User: The target is the regulatory protein RecX from Sporomusaceae.

Target sequence: MTSNSSTALHDAVKLLAGRSLSEKELLTKLRQKGWEEQEVSAALDKLRLRGYINDEALCRQLFTAYINSSKHGLKYILAKLKNRGLDISLIQNEIVDYDYQSEYERALIMAQRKFARQTEVAQDKIARFLLTKGFTNSTVVKVINEITGQV

Starting minibinder: MSYEEQIKKLVVELFSKYPDDEALAKAIKLFFANINSPNFKFLEKAILDKLKAIKKELEAKDKQ

Backbone model:
Amino acid sequence: MTSNSSTALHDAVKLLAGRSLSEKELLTKLRQKGWEEQEVSAALDKLRLRGYINDEALCRQLFTAYINSSKHGLKYILAKLKNRGLDISLIQNEIVDYDYQSEYERALIMAQRKFARQTEVAQDKIARFLLTKGFTNSTVVKVINEITGQV
Amino acid sequence: MSYEEQIKKLVVELFSKYPDDEALAKAIKLFFANINSPNFKFLEKAILDKLKAIKKELEAKDKQ
């Protein structure tokens, strides 16, 4: 119950306390709660001025978290950030420093583990596995070449 | 109750009562900026203590 909430701004702070949100996500949630556009716009302006929302910081934090999880490639990460309502220019700033060598190394380990007990593995199976994890096409080709070029 | 849960409760409570207080705004900003940081576990006690001190100060002003 939001018993003490009397404004779009109060609802917004309560939503943010529960989960970090992009500006677009917060706007959508406030609209779903039935607040009118003028009230939503005023709340978002105040939140930005106070620094309670910051899409640049959120994008960096989420990008770092996905990198540290080590389970997915860049294509997965980009799709997830887009689905969080983050602007493409912010996402592009994060990928400038993306470590494609680390992506290759992670993908190689994952593929070796997945196919460890198989003496001959179809390239299509390796590719499908890695693409499902969101690894880049360049990474997929490199891993396939490494695995199939080994005796 | 975890430090993070205590902080969240205080943020909602104090913002409802004192939405324009500057010291509170800075403490809330600190929480929102760090909640997803891997270092948050090292910061959460300090953030909680700051919010508790702000609460005591603001409630004392209200009673005067």

Expert: The structures and binding outcomes here all come from prediction, and nothing has been measured.

User: What happens in the first step, which mutates the binder's phenylalanine 32 to methionine?

Expert: Computed binding goes down sharply. In the parent sequence, Phe32 on helix 2 rests against the target's Leu16, Ala17 and Tyr52. With methionine, the binder has no reliable placement. Both side chains are hydrophobic, so this patch probably needs the broad, rigid ring, which a flexible chain cannot imitate.

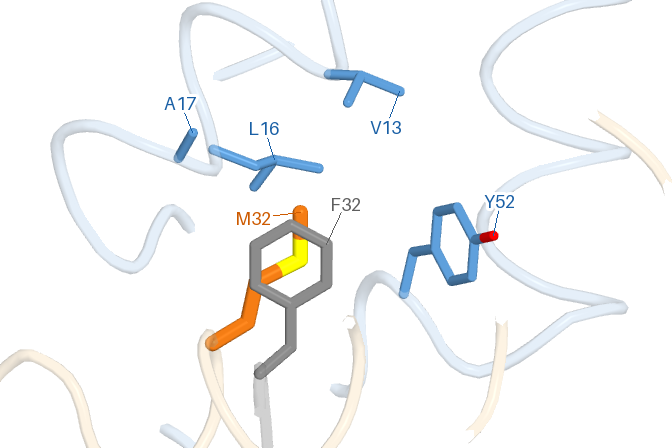
Phenylalanine 32 to methionine near the target's Val13, Leu16, Ala17 and Tyr52, with the old side chain gray, the new one orange and target residues blue. The close-ups each come from a single predicted structure, whose polar contacts are dashed; the discussion ignores those that don't recur across predictions.

User: What about lysine 29 to valine, phenylalanine 32 to glutamine and asparagine 36 to leucine together?

Expert: That is a large predicted loss, with no dependable pose. In the parent, Lys29 lies against the target's Gly51 and Tyr52, and the loop residue Asn36 hydrogen-bonds to the target's Ser20 and Gln61. Leucine's side chain cannot form those bonds, and glutamine brings a polar group to a hydrophobic patch. Any of the three could be responsible.

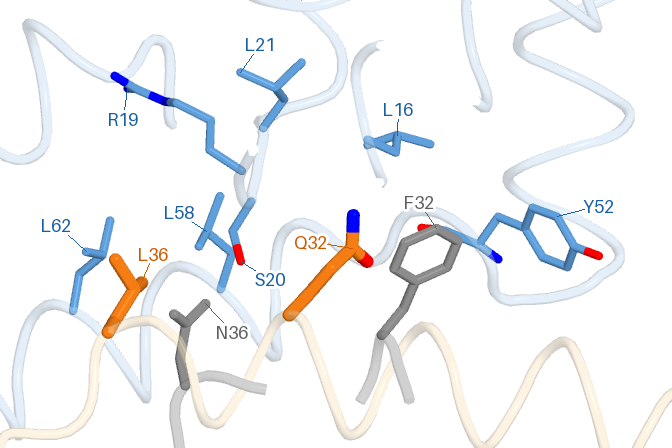
Phenylalanine 32 to glutamine and asparagine 36 to leucine, with target residues including Leu16, Ser20 and Tyr52.

User: And aspartate 20 to phenylalanine?

Expert: It is predicted to be very harmful. Asp20, in the loop between the binder's first two helices, forms a salt bridge with the target's Arg50. Phenylalanine has no charge to offer, and the docking becomes uncertain.

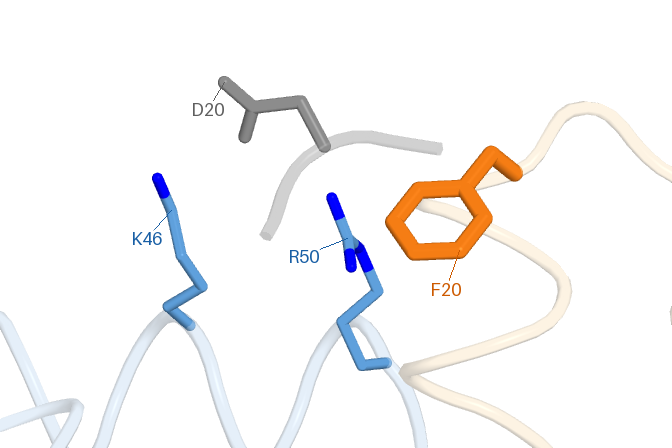
Aspartate 20 to phenylalanine, laid onto the parent's pose near the target's Lys46 and Arg50.

User: How does isoleucine 28 to alanine fare?

Expert: The variant is far inferior by the score. Ile28 on helix 2 presses against the target's Tyr52. A lone methyl group probably leaves a gap beside that ring, and no convincing complex emerges.

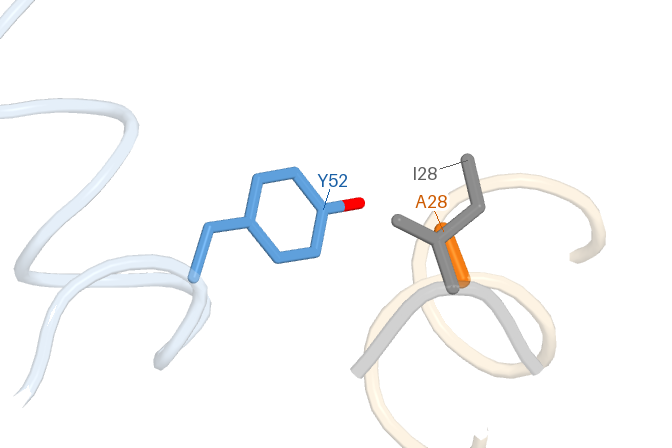
Isoleucine 28 to alanine beside the target's Tyr52.

User: What does aspartate 20 to isoleucine do?

Expert: Computed binding drops steeply, and the pose is unresolved. An aromatic and a branched hydrophobic residue have now both fared badly here, which suggests that what matters is losing aspartate and its pairing with the target's Arg50.

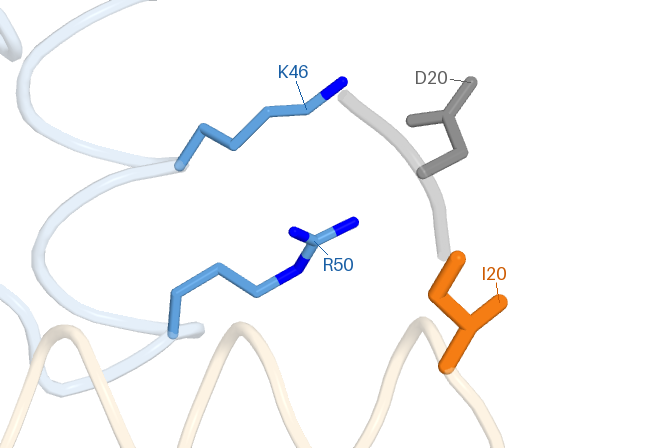
Aspartate 20 to isoleucine, overlaid on the parent's pose with the target's Lys46 and Arg50.

User: Suppose a step combines valine 12 to leucine, isoleucine 28 to valine and lysine 29 to arginine.

Expert: The predicted loss is large. In the parent, Val12 on helix 1 meets the target's Lys14, while Ile28 and Lys29 share the target's Tyr52. Each mutation keeps the chemistry but alters the size, and together they leave no trustworthy pose. The fit may be tight, though no single mutation can be blamed.

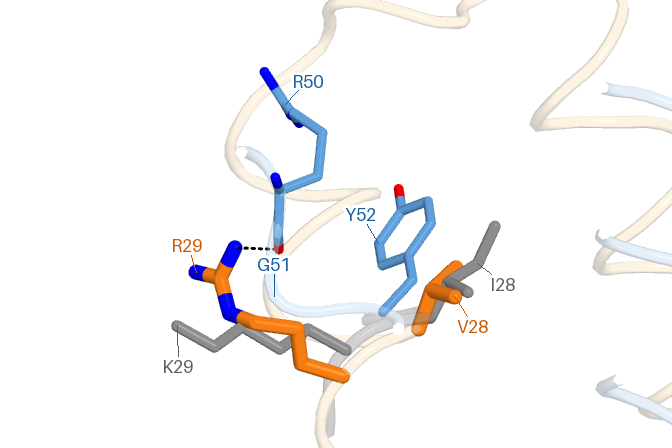
Lysine 29 to arginine and isoleucine 28 to valine near the target's Arg50, Gly51 and Tyr52.

User: How about valine 11 to isoleucine, phenylalanine 15 to tyrosine and asparagine 36 to glutamine?

Expert: This set is also much inferior by the score, and cannot be placed reliably. The parent's Val11 only grazes the target's Val13, but Phe15 on helix 1 covers the target's Leu9, His10 and Val13. An added hydroxyl might crowd that surface, or the longer glutamine might misplace the amide that bonds to Ser20 and Gln61.

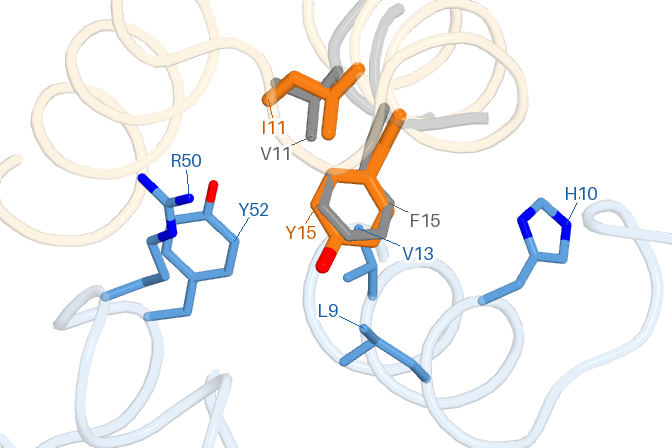
Phenylalanine 15 to tyrosine and valine 11 to isoleucine, with target residues including Leu9, His10 and Val13.

User: And lysine 29 to glutamate, phenylalanine 32 to tryptophan and isoleucine 35 to threonine?

Expert: They are predicted to be strongly harmful, and the binding mode is left in doubt. Ile35, in a binder loop, merely brushes the target's Ser20, so the other two are likelier causes. Tryptophan may be too big for Phe32's place, and glutamate reverses the charge next to the target's Gly51 and Tyr52.

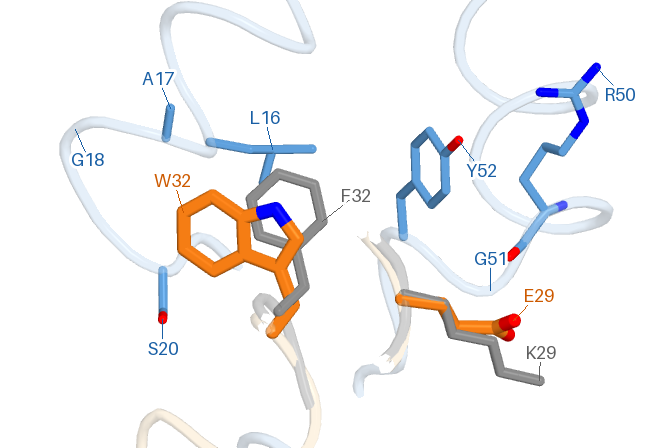
Phenylalanine 32 to tryptophan and lysine 29 to glutamate, laid onto the parent's pose near target residues including Leu16, Ala17 and Tyr52.

User: What comes of phenylalanine 15 to tyrosine, alanine 25 to tyrosine and phenylalanine 32 to leucine?

Expert: A heavy predicted loss, without a credible pose. Both phenylalanine contacts are altered at once, and a bulky ring replaces Ala25 on helix 2, which only just reaches the target's Tyr52. Losing the ring at 32 could be enough, judging by the methionine variant.

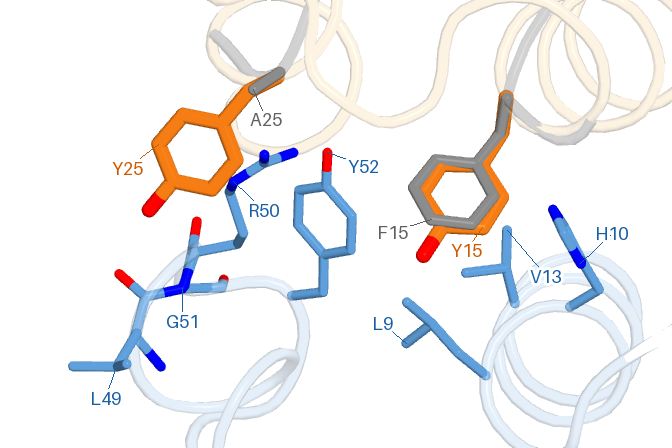
Phenylalanine 15 to tyrosine and alanine 25 to tyrosine, overlaid on the parent's pose with target residues including His10, Val13 and Tyr52.

User: What about aspartate 20 to serine, lysine 29 to glutamate and phenylalanine 32 to tyrosine?

Expert: Computed binding falls a long way, and no pose is well supported. Serine is polar but cannot make the salt bridge to the target's Arg50. Since that bridge goes too, the step does not show whether tyrosine alone would be tolerated at 32.

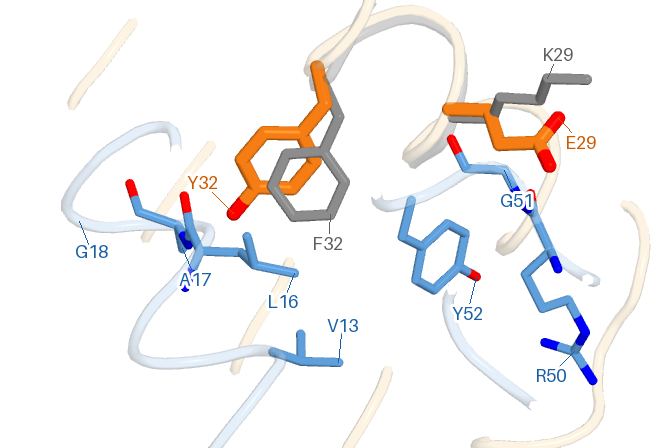
Phenylalanine 32 to tyrosine and lysine 29 to glutamate, laid onto the parent's pose near target residues including Leu16, Gly51 and Tyr52.

User: And alanine 33 to glycine on its own?

Expert: It is inferior by the score, though less severely than the earlier variants. The backbone hydrogen bond to the target's Gln61 is present with either residue, so contacts do not explain the result. Glycine's flexibility may loosen the end of helix 2.

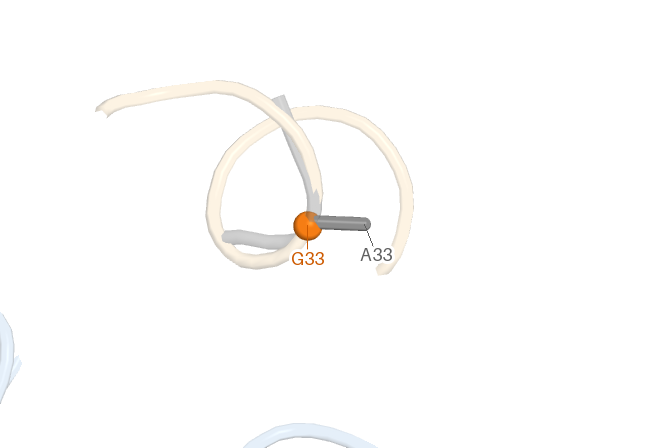
Alanine 33 to glycine, with no target residue close enough to be drawn.

User: What does alanine 25 to valine do?

Expert: It is predicted to be helpful, and the variant becomes the parent sequence. Where alanine only skimmed the target's Tyr52, valine packs against the target's Arg50. Its two methyl groups probably fill spare room along the nonpolar stem of the arginine that Asp20 pairs with.

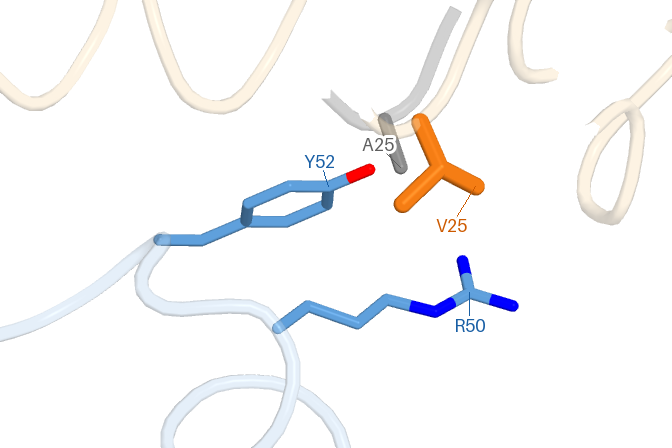
Alanine 25 to valine beside the target's Arg50 and Tyr52.

User: From there, how do lysine 8 to arginine, phenylalanine 15 to histidine and alanine 27 to valine perform?

Expert: Computed binding goes up, and all three pass into the parent sequence. Arg8 on helix 1 lies against the target's Ala17, as lysine did. His15 covers the same target residues as phenylalanine, Leu9, His10 and Val13, and Val27 on helix 2 has no lasting contact. The unchanged contacts neither explain the gain nor single out a mutation, but a more polar ring appears acceptable at 15.

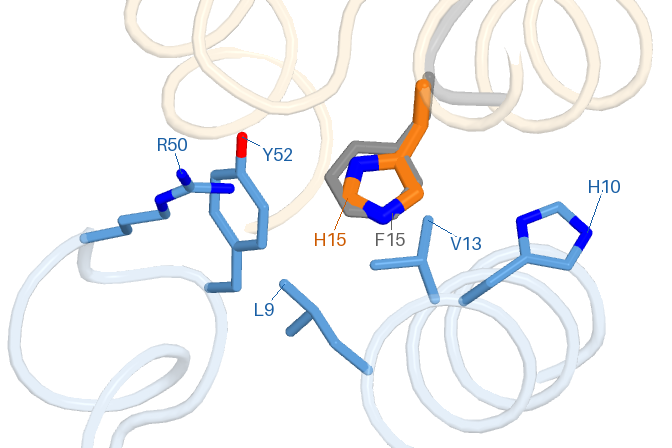
Phenylalanine 15 to histidine, with target residues including Leu9, His10 and Val13.

User: What if that histidine 15 goes to glutamate?

Expert: The mutation is predicted to be harmless but no real improvement, so the parent keeps His15. Glutamate gives up the target's Leu9, stays against His10 and Val13, and adds a hydrogen bond to His10. The new bond may offset the lost packing.

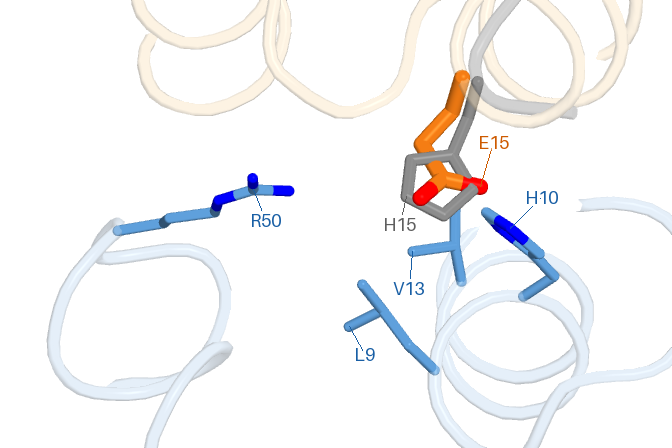
Histidine 15 to glutamate near the target's Leu9, His10, Val13 and Arg50.

User: How about valine 25 to glutamate, isoleucine 28 to threonine and alanine 33 to proline?

Expert: They give a large predicted loss. Positions 25 and 28 still touch the target's Tyr52, position 25 still meets Arg50, and the backbone bond to Gln61 survives. However, the binder's His15 leaves the target's Leu9 and His10 for Tyr52, and Phe32 picks up Val13. Polar side chains probably cover the tyrosine less well, and proline may distort helix 2.

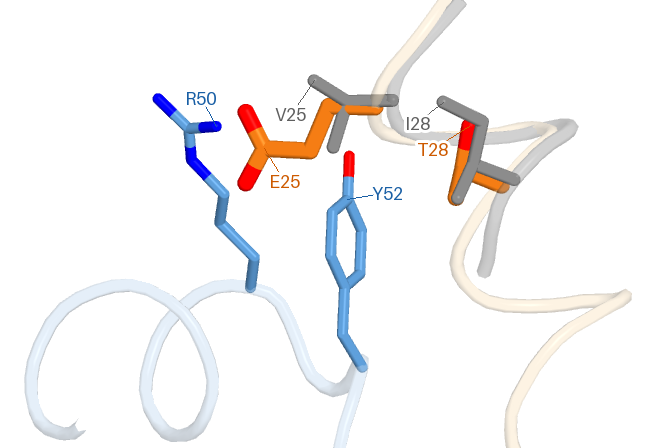
Valine 25 to glutamate and isoleucine 28 to threonine beside the target's Arg50 and Tyr52.

User: And lysine 61 to glutamate in the binder?

Expert: Computed binding stays about level, and the mutation is not kept. This position on helix 3 makes no steady contact with the target before or after, which is probably why reversing its charge matters so little.

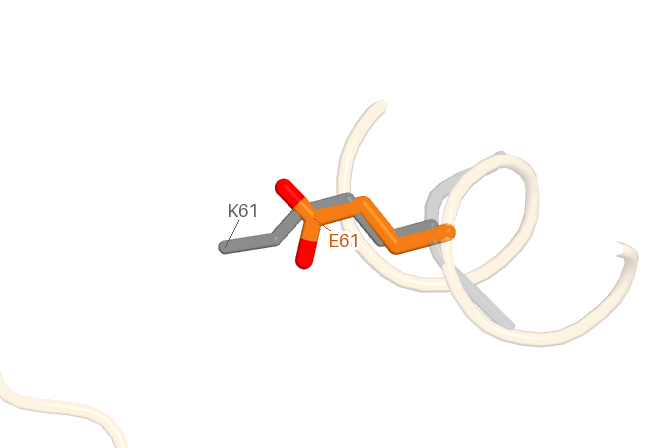
Lysine 61 to glutamate, with no target residue near enough to be drawn.

User: What happens with isoleucine 28 to asparagine, lysine 29 to glutamate and phenylalanine 32 to leucine?

Expert: The combination is far inferior by the score, and the binder docks differently. Asn28 loses the target's Tyr52 and only grazes Val13 and Ala17. Glu29 loses Gly51 and hardly reaches Val13 and Tyr52. Leu32 keeps Leu16 and Tyr52 but trades Ala17 for Val13. Together, the three original side chains seem to hold helix 2 in position.

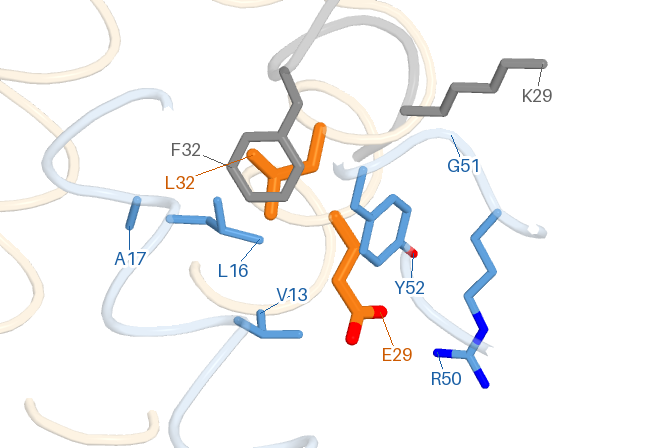
Phenylalanine 32 to leucine and lysine 29 to glutamate, with target residues including Val13, Leu16 and Tyr52.

User: What about serine 16 to glycine, lysine 17 to asparagine and lysine 29 to tyrosine?

Expert: That brings a predicted gain, and all three are kept. Tyr29 takes over lysine's contacts with the target's Gly51 and Tyr52, perhaps offering a broader surface. On helix 1, Gly16 brushes the target's His10 as serine did, and both it and Asn17 now lightly touch the target's Asn4. The binder's His15 also gains a hydrogen bond to His10. The credit cannot be divided among the mutations.

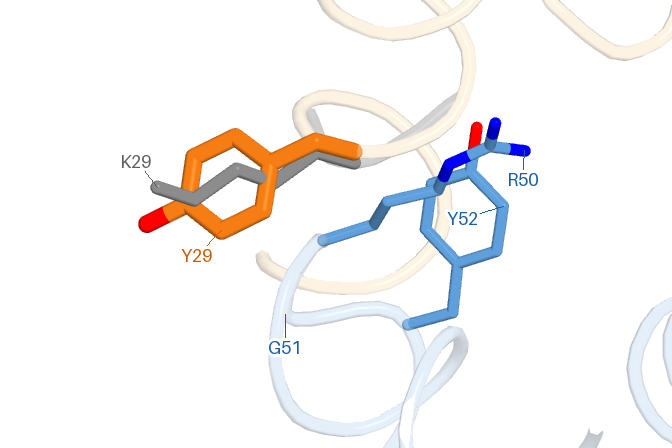
Lysine 29 to tyrosine near the target's Arg50, Gly51 and Tyr52.

User: Which design is best overall?

Expert: The one from that step, which is far superior to the start by the score and has a confidently predicted interface. It carries Arg8, His15, Gly16, Asn17, Val25, Val27 and Tyr29.

Final sequence: MSYEEQIRKLVVELHGNYPDDEALVKVIYLFFANINSPNFKFLEKAILDKLKAIKKELEAKDKQ

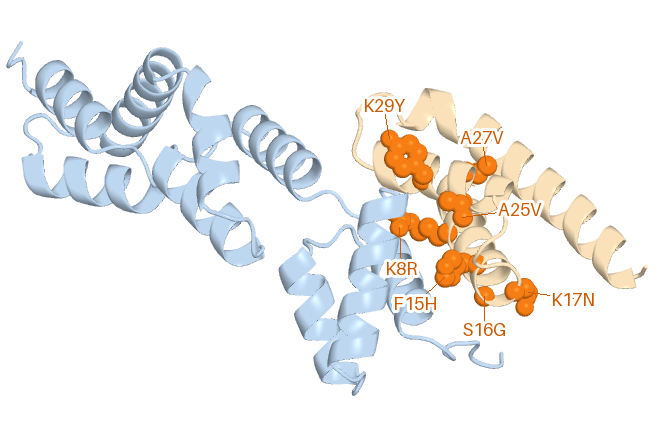
The whole final complex, with the target pale blue, the binder pale orange and side chains that differ from the start as orange spheres.

User: So what does this target want from a binder?

Expert: The predictions favor close packing around the target's Tyr52, supplied by Val25, Ile28, Tyr29 and Phe32 on the binder's helix 2. They favor a small branched hydrophobe at 25, a larger one at 28 and phenylalanine at 32, which also covers the target's Val13, Leu16 and Ala17. Tyrosine suits 29, though it was only tried with other mutations.

The target's Arg50 calls for aspartate at 20, supported by a backbone hydrogen bond from the binder's Pro19. At the other edge, Asn36 bonds to the target's Ser20 and Gln61, and is worth keeping although never mutated alone.

On helix 1, Arg8 bonds to the backbone of the target's Ala17, and Val12 rests on the target's Lys14. Position 15 accepts histidine or glutamate, each able to bond to the target's His10.

The predictions argue most clearly against hydrophobic replacements for Asp20, alanine at 28, methionine at 32 and glycine at 33. Polar residues at 28, glutamate at 29 and other replacements for Phe32 also look unfavorable, but that evidence comes only from combined mutations.